# Nanobody swaps against a Haloferacales HPr protein

The nanobody covered a largely helical surface of an HPr family phosphocarrier protein from Haloferacales, where a stretch of acidic side chains lay beside an exposed methionine and leucine. All structures and binding changes described here came from computer prediction, and none was measured in the lab.

Target sequence: MERVVTVVPEDGLHARPAAKFVETAGEYEARVTVEPVDESRPAVAADSMLAVTGLGIKGGNSVKLVADGDDAEAVLDALEAVLTETVDESQ

Starting nanobody: QVQLVESGGGLVQAGGSLRLSCAASGITVSTFTMAWYRQDPGKQRALVARINRLGRIRYDDSVKGRFTISRDNAKNTVHLQMNSLKPEDTAVYYCNALDVFTGEDYWGQGTQVTVSS

Predicted starting complex, target first:
């Protein structure tokens, strides 16, 4: 199951947004990968902070999420929410 | 100041076991996401196992069923029980602590695991 998401946080997949993304990916059983839509880097495990931050994703960039497992839709919904979270919300 | 100190590495025969320990100071292991990474020569560090603040655990497929990550909150320590070791498990193993509220993480110095056939 695949989903394309435009990253909203200005820091992109770095610092606190990346930590929240990685933690959320690790809460589900499905195996999730993330890659930049422009295919500039290969897909990496969404539950590895080192791998995710190494992608160099900035706010306004789009990523492709691929989930494989019984809870694939649920994890993609949760990760999309993390990636589109605004500055002053849910915290 | 945060310190992570790994121990328990060494030389072991294939099929053997090792128990790695990561003693933490300056943080509380129960409130961080704790992980073990491995590094092969010339490669980037790769996630082996992680345990989040709620106790949810993820393993790399190559170690699932053989390795067990655990957390001892009373001793502020994280362990990696490594069973049924293979020569392919030979690497430097690093303890990692991720602060999910800041996105900052901390690394130990690593402990060498060498598995001979």
């Amino acid at each position: 199951m695949e989903r394309v998401v435009t990253v909203v946080p200005e820091d992109g997949l770095h610092a606190r947004p990346a930590a929240k993304f990685v933690e959320t990916a690790g809460e589900y059983e499905a195996r999730v990968t993330v890659e930049p839509v422009d295919e500039s880097r290969p897909a990496v495990a969404a539950d590895s902070m080192l791998a995710v931050t190494g992608l160099g994703i900035k706010g306004g960039n789009s990523v492709k999420l691929v989930a494989d497992g019984d809870d694939a839709e649920a994890v993609l919904d949760a990760l999309e929410a993390v990636l589109t979270e605004t500055v002053d919300e849910s915290q | 100041q945060v310190q992570l100190v790994e121990s328990g590495g060494g030389l072991v025969q294939a099929g053997g076991s090792l128990r790695l320990s990561c003693a933490a100071s300056g943080i509380t292991v129960s409130t961080f996401t704790m992980a073990w990474y491995r590094q092969d020569p010339g490669k980037q560090r790769a996630l082996v196992a992680r345990i989040n603040r709620l106790g949810r655990i993820r393993y790399d497929d190559s170690v699932k069923g053989r390795f067990t990550i655990s957390r001892d909150n009373a001793k502020n320590t994280v362990h990696l029980q490594m069973n049924s070791l293979k020569p392919e498990d030979t690497a430097v193993y690093y303890c990692n602590a991720l602060d999910v509220f800041t996105g900052e993480d901390y690394w130990g110095q690593g402990t060498q695991v060498t598995v001979s056939s």

Residues were numbered sequentially along each chain, not by an antibody scheme. Initially, the binder's CDR1 and CDR2 faced target E23, E27, R31 and D47, while its framework and CDR3 covered A19, S48, M49 and L50. Each round applied swaps to the running best nanobody.

## Round 1: D105M

D105 in CDR3 only grazed target M49. With methionine there, the design ranked far better and became the running best. M105 rested against target M49 and L50, probably giving this hydrophobic patch a cover that a water-loving carboxylate could not.

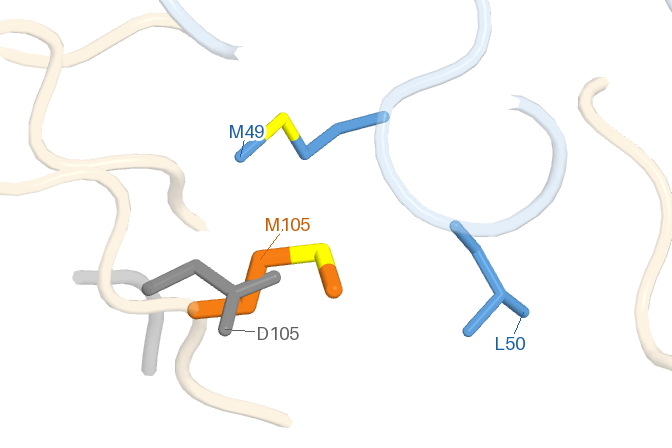
D105M beside target M49 and L50, with the old side chain gray, the new one orange and target residues blue. In every panel, a dashed line is a polar contact in that particular model; only those that persist from model to model count as bonds in the text.

## Round 2: T33I

T33 in CDR1 lay against target E23 and hydrogen-bonded to it. The predicted effect was negative, and the swap was dropped. Isoleucine kept the contact but had no hydroxyl for the bond, a plausible cost in this setting. E23 also traded its salt bridge with binder R50 for one with R53.

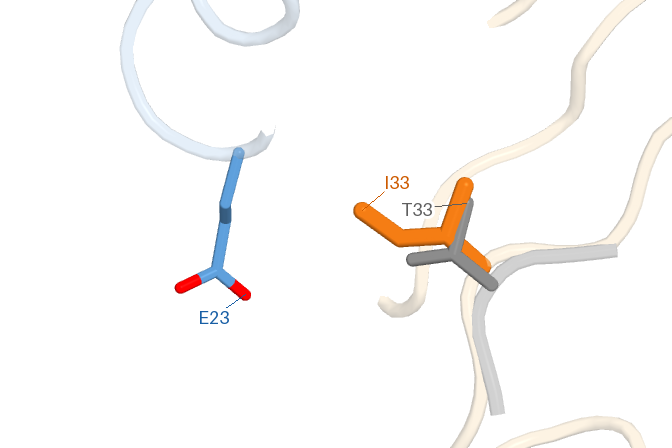
T33I beside target E23.

## Round 3: R53S+R58S

In CDR2, R53 had no lasting contact. R58 touched target G26, hydrogen-bonded to the Y28 and A30 backbone and formed a salt bridge with D47, but sat near the positive R31. The pair ranked far worse and was discarded. No reliable placement on the target emerged, so neither swap could be singled out.

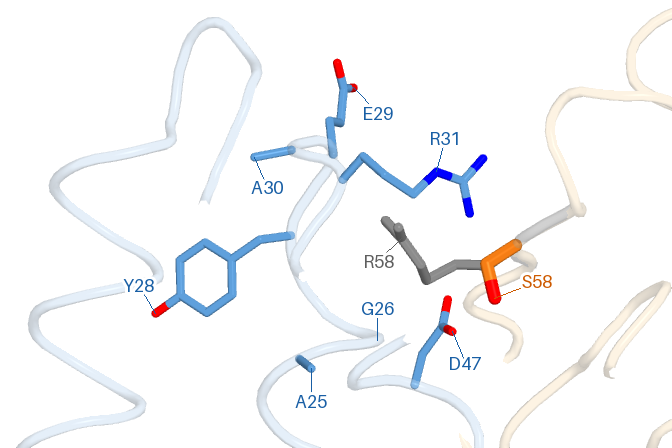
R58S overlaid on the earlier pose, near target G26, Y28, A30, R31 and D47.

## Round 4: R50Y+V100H

R50 in CDR2 formed a salt bridge with target E23 and bonded to the D47 backbone, while V100 in CDR3 leaned on E23. These swaps were predicted to destabilize the complex greatly and were not kept. The binding mode became uncertain, perhaps through lost charge or crowding by the new rings.

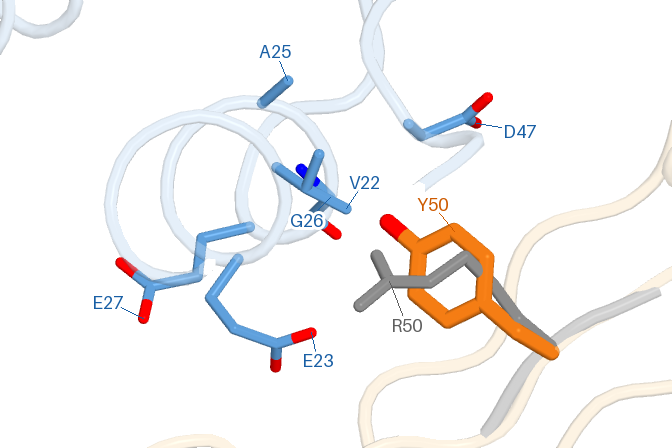
R50Y overlaid on the earlier pose, near target E23, G26 and D47.

## Round 5: N52R+V100L

N52 in CDR2 brushed target E23 and E27, and V100 sat against E23. The variant ranked far below the running best, which stood. It could not be placed with confidence. Both side chains had grown, so limited room may have outweighed any attraction between arginine and the acidic surface.

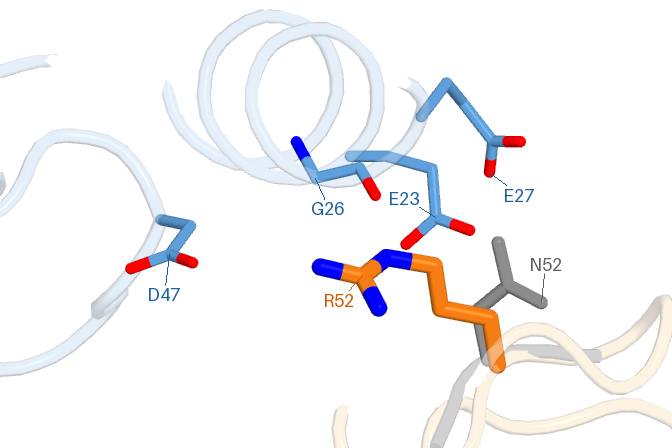
N52R near target E23, G26, E27 and D47.

## Round 6: T33I+R58G

T33 still bonded to target E23, and R58 still reached D47 and the backbone beside R31. This combination ranked better and became the running best. I33 touched E23, G58 made no steady contact, and the salt bridges rearranged: binder R50 moved from E23 to D47, and R53 took up E23.

Since T33I alone had ranked worse, R58G made the difference. It may have relieved repulsion from target R31 while the remaining arginines covered both acids. Round 3 had also removed R58, but left no R53 for such a rearrangement.

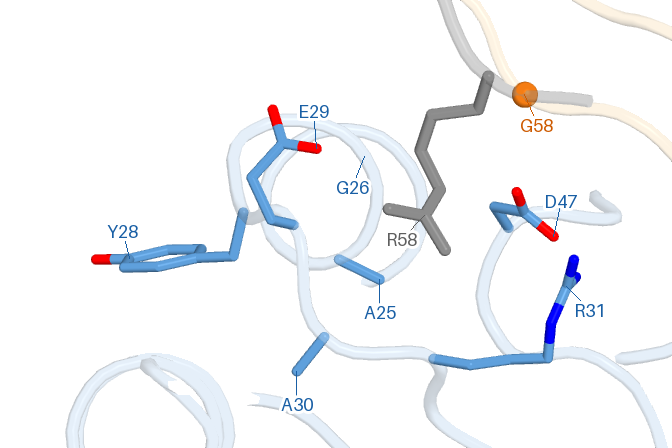
R58G near target G26, Y28, A30, R31 and D47.

## Round 7: T102V

T102 in CDR3 skimmed target A15 and R16. The ranking was essentially unchanged, and the running best stayed. Valine made the same faint contacts, suggesting that the hydroxyl mattered little.

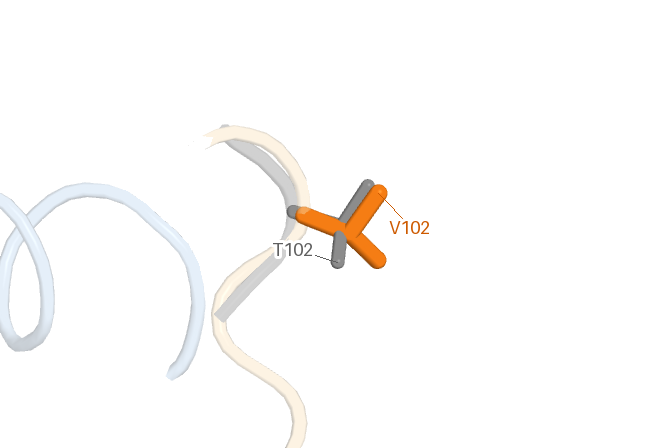
T102V, with no target residue close enough to draw.

## Round 8: R53K+V100R

Both old residues met target E23, R53 through a salt bridge and V100 through packing. The predicted effect was strongly negative, so both were retained. R100 formed its own bridge to E23, but K53 hardly reached it, and hydrogen bonds from binder Y37 to target S48 and binder Y59 to target R31 disappeared. Accommodating the long arginine may have shifted the whole nanobody.

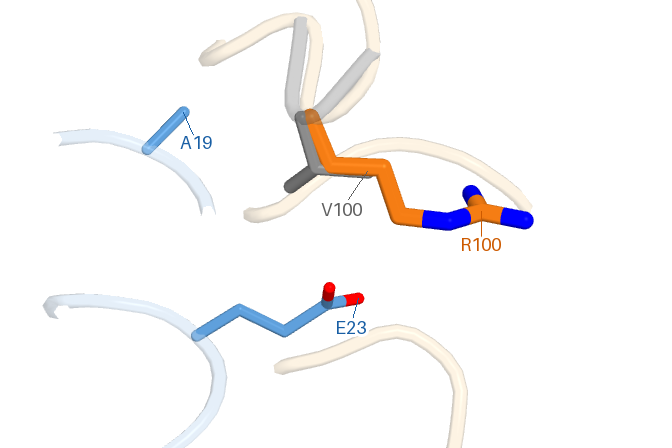
V100R beside target A19 and E23.

## Round 9: T102K+G103N

In CDR3, T102 and G103 lightly touched target A15 and R16, with G103 also near A19 and M49. The swaps were expected to hurt badly and were rejected. No dependable pose was found. Lysine may have repelled R16, or asparagine may not have fitted where glycine had.

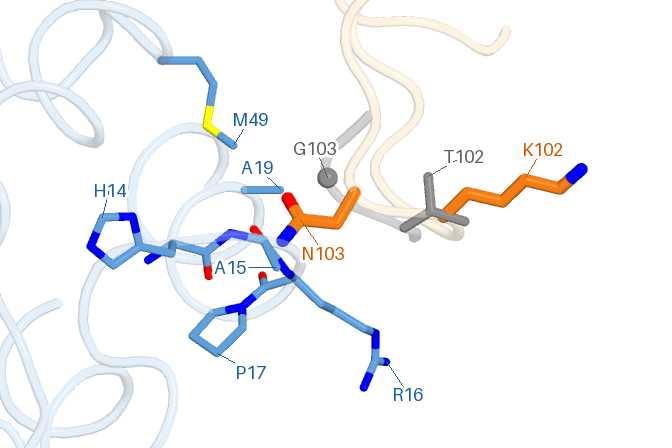
T102K+G103N overlaid on the earlier pose, near target A15, R16, A19 and M49.

## Round 10: L54K+T102V

L54 in CDR2 had no consistent target partner, and T102 lay at the fringe of target A15 and R16. The pair was predicted to stabilize the complex, and both swaps were carried forward. K54 formed a salt bridge with target E27, while V102 remained peripheral. Because T102V alone had been neutral, the gain most likely came from the new charge pair.

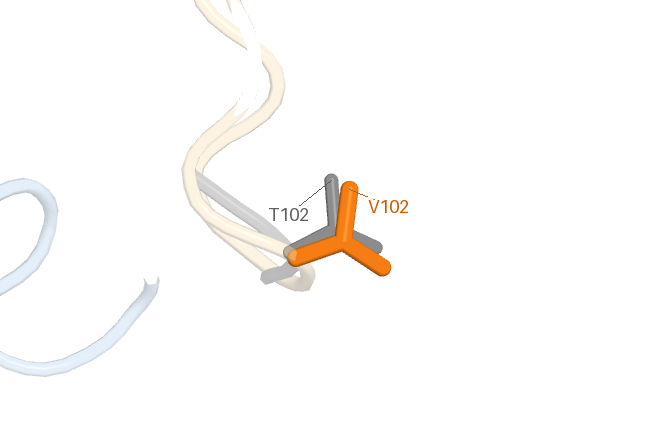
T102V, shown without target residues because none lay close enough.

## Round 11: D99M+G103F

D99 in CDR3 grazed target A19, and G103 sat loosely by A15, R16, A19 and M49. The design ranked far worse and was set aside. M99 found no steady partner. F103 pressed against the glycine's former neighbors and binder V100 gained contacts with target A19 and K20, but M105 lost target L50. The ring may have pried CDR3 away from the hydrophobic patch.

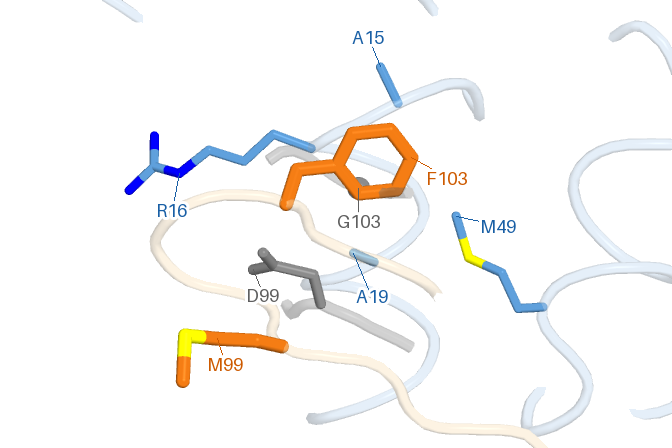
D99M+G103F near target A15, R16, A19 and M49.

## Round 12: Y59F+V102P

The backbone of Y59 in CDR2 hydrogen-bonded to target R31, and V102 brushed A15 and R16. A large negative effect was predicted, leaving the running best in place. F59 scarcely met R31 and binder Y37 lost its bond to target S48, although V100 and F101 gained contacts with target A19 and R16, respectively. P102 stayed marginal. Proline may have reshaped CDR3, but its effect could not be separated from that of Y59F.

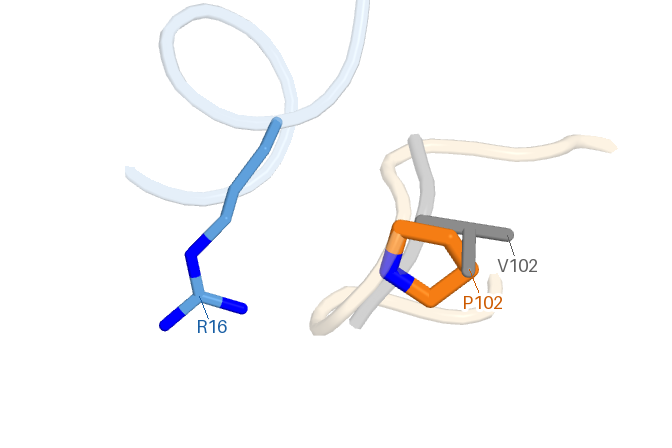
V102P beside target R16.

## Round 13: L98Y+D99Y

L98 in CDR3 nestled against target A19 and M49, while D99 just reached A19. The two tyrosines ranked far worse and were abandoned. The prediction settled on no clear pose, possibly because the rings overfilled a space suited to leucine.

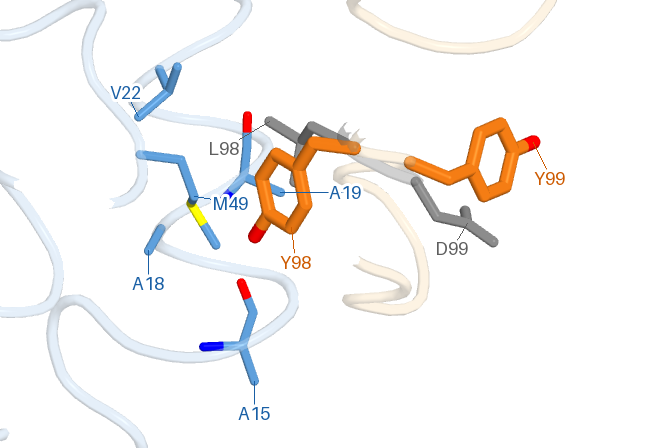
L98Y+D99Y overlaid on the earlier pose, near target A19, V22 and M49.

## Round 14: V102L

V102 had only glancing contact with target A15 and R16. Leucine ranked about the same and was not adopted. Its contacts were equally slight, consistent with a position at the interface's rim.

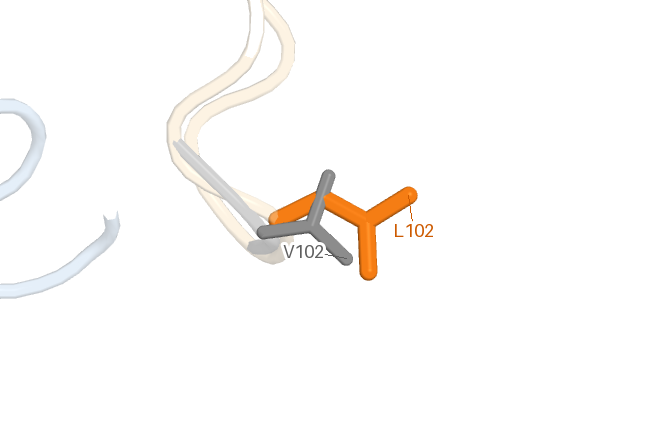
V102L, with no target residue near enough to show.

## Round 15: V100S+M105D

V100 lay against target E23, and M105 covered M49 and L50. The polar replacements were predicted to destabilize the complex severely and were dropped. The binder's placement became unreliable. Reversing round 1 probably contributed, though V100S may have added to the loss.

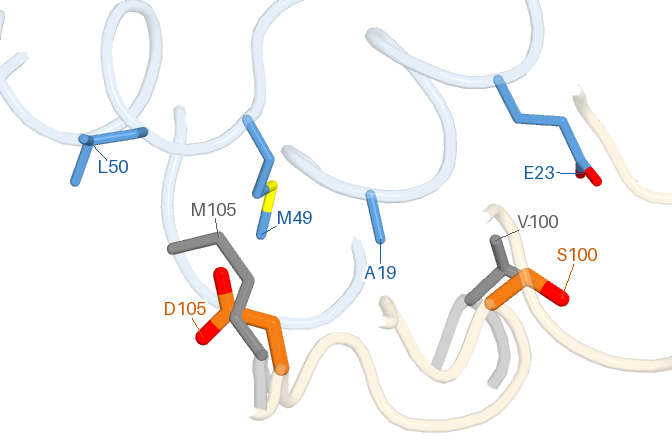
V100S+M105D overlaid on the earlier pose, near target A19, E23, M49 and L50.

## Round 16: N52Y

N52 now lightly touched target G26 and E27. Tyrosine was expected to hurt greatly, so asparagine stayed. Y52 packed against target E23 and G26, and binder R56 gained packing and a backbone hydrogen bond at G26. These added contacts did not explain the loss.

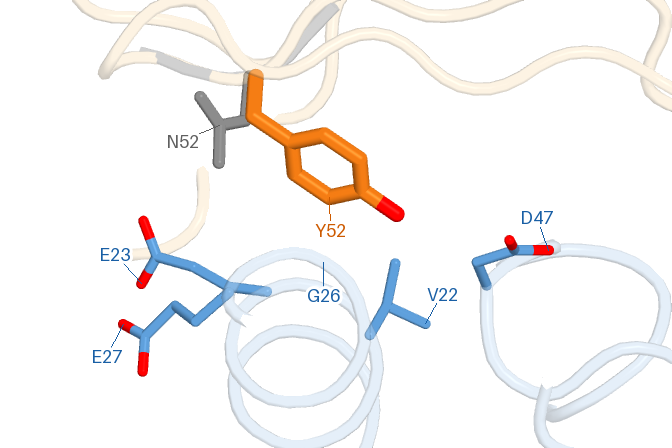
N52Y near target E23, G26 and E27.

## The final design and what the target wanted

The overall best came from round 10. It carried T33I+L54K+R58G+T102V+D105M and ranked far better than the start.

Final nanobody: QVQLVESGGGLVQAGGSLRLSCAASGITVSTFIMAWYRQDPGKQRALVARINRKGRIGYDDSVKGRFTISRDNAKNTVHLQMNSLKPEDTAVYYCNALDVFVGEMYWGQGTQVTVSS

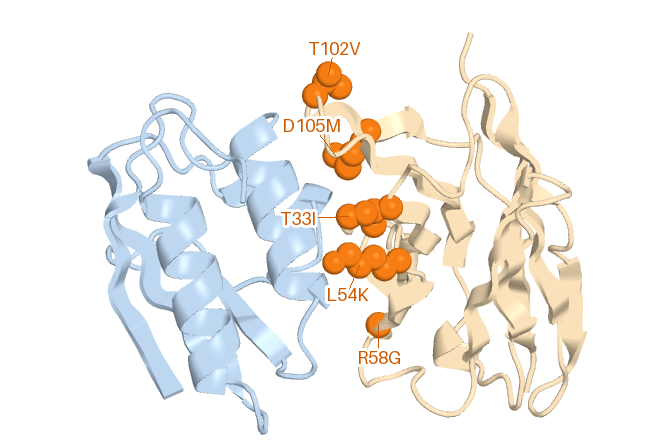
The final complex, with the target pale blue, the binder pale orange and side chains that differ from the start as orange spheres.

The predictions favored hydrophobic cover for target M49 and L50. Binder M105 was the clearest case, joined by L98 and framework residues Y37, R45 and W107. Over the acidic surface, they favored well-placed positive side chains: binder R50 with target D47, R53 with E23, K54 with E27 and R56 with E29. Target R31 paired with binder D61 and the Y59 backbone, and nearby glycine was preferred to arginine at binder position 58, at least with I33 and R53 present.

Binder position 102 tolerated threonine, valine or leucine. The predictions disfavored aspartate at 105, tyrosine at 52, and combinations that replaced R50 or R53 or enlarged L98, V100 or G103, although those paired swaps left individual blame uncertain. Overall, they favored matching charge and hydrophobicity to the surface over adding bulk to gain contacts.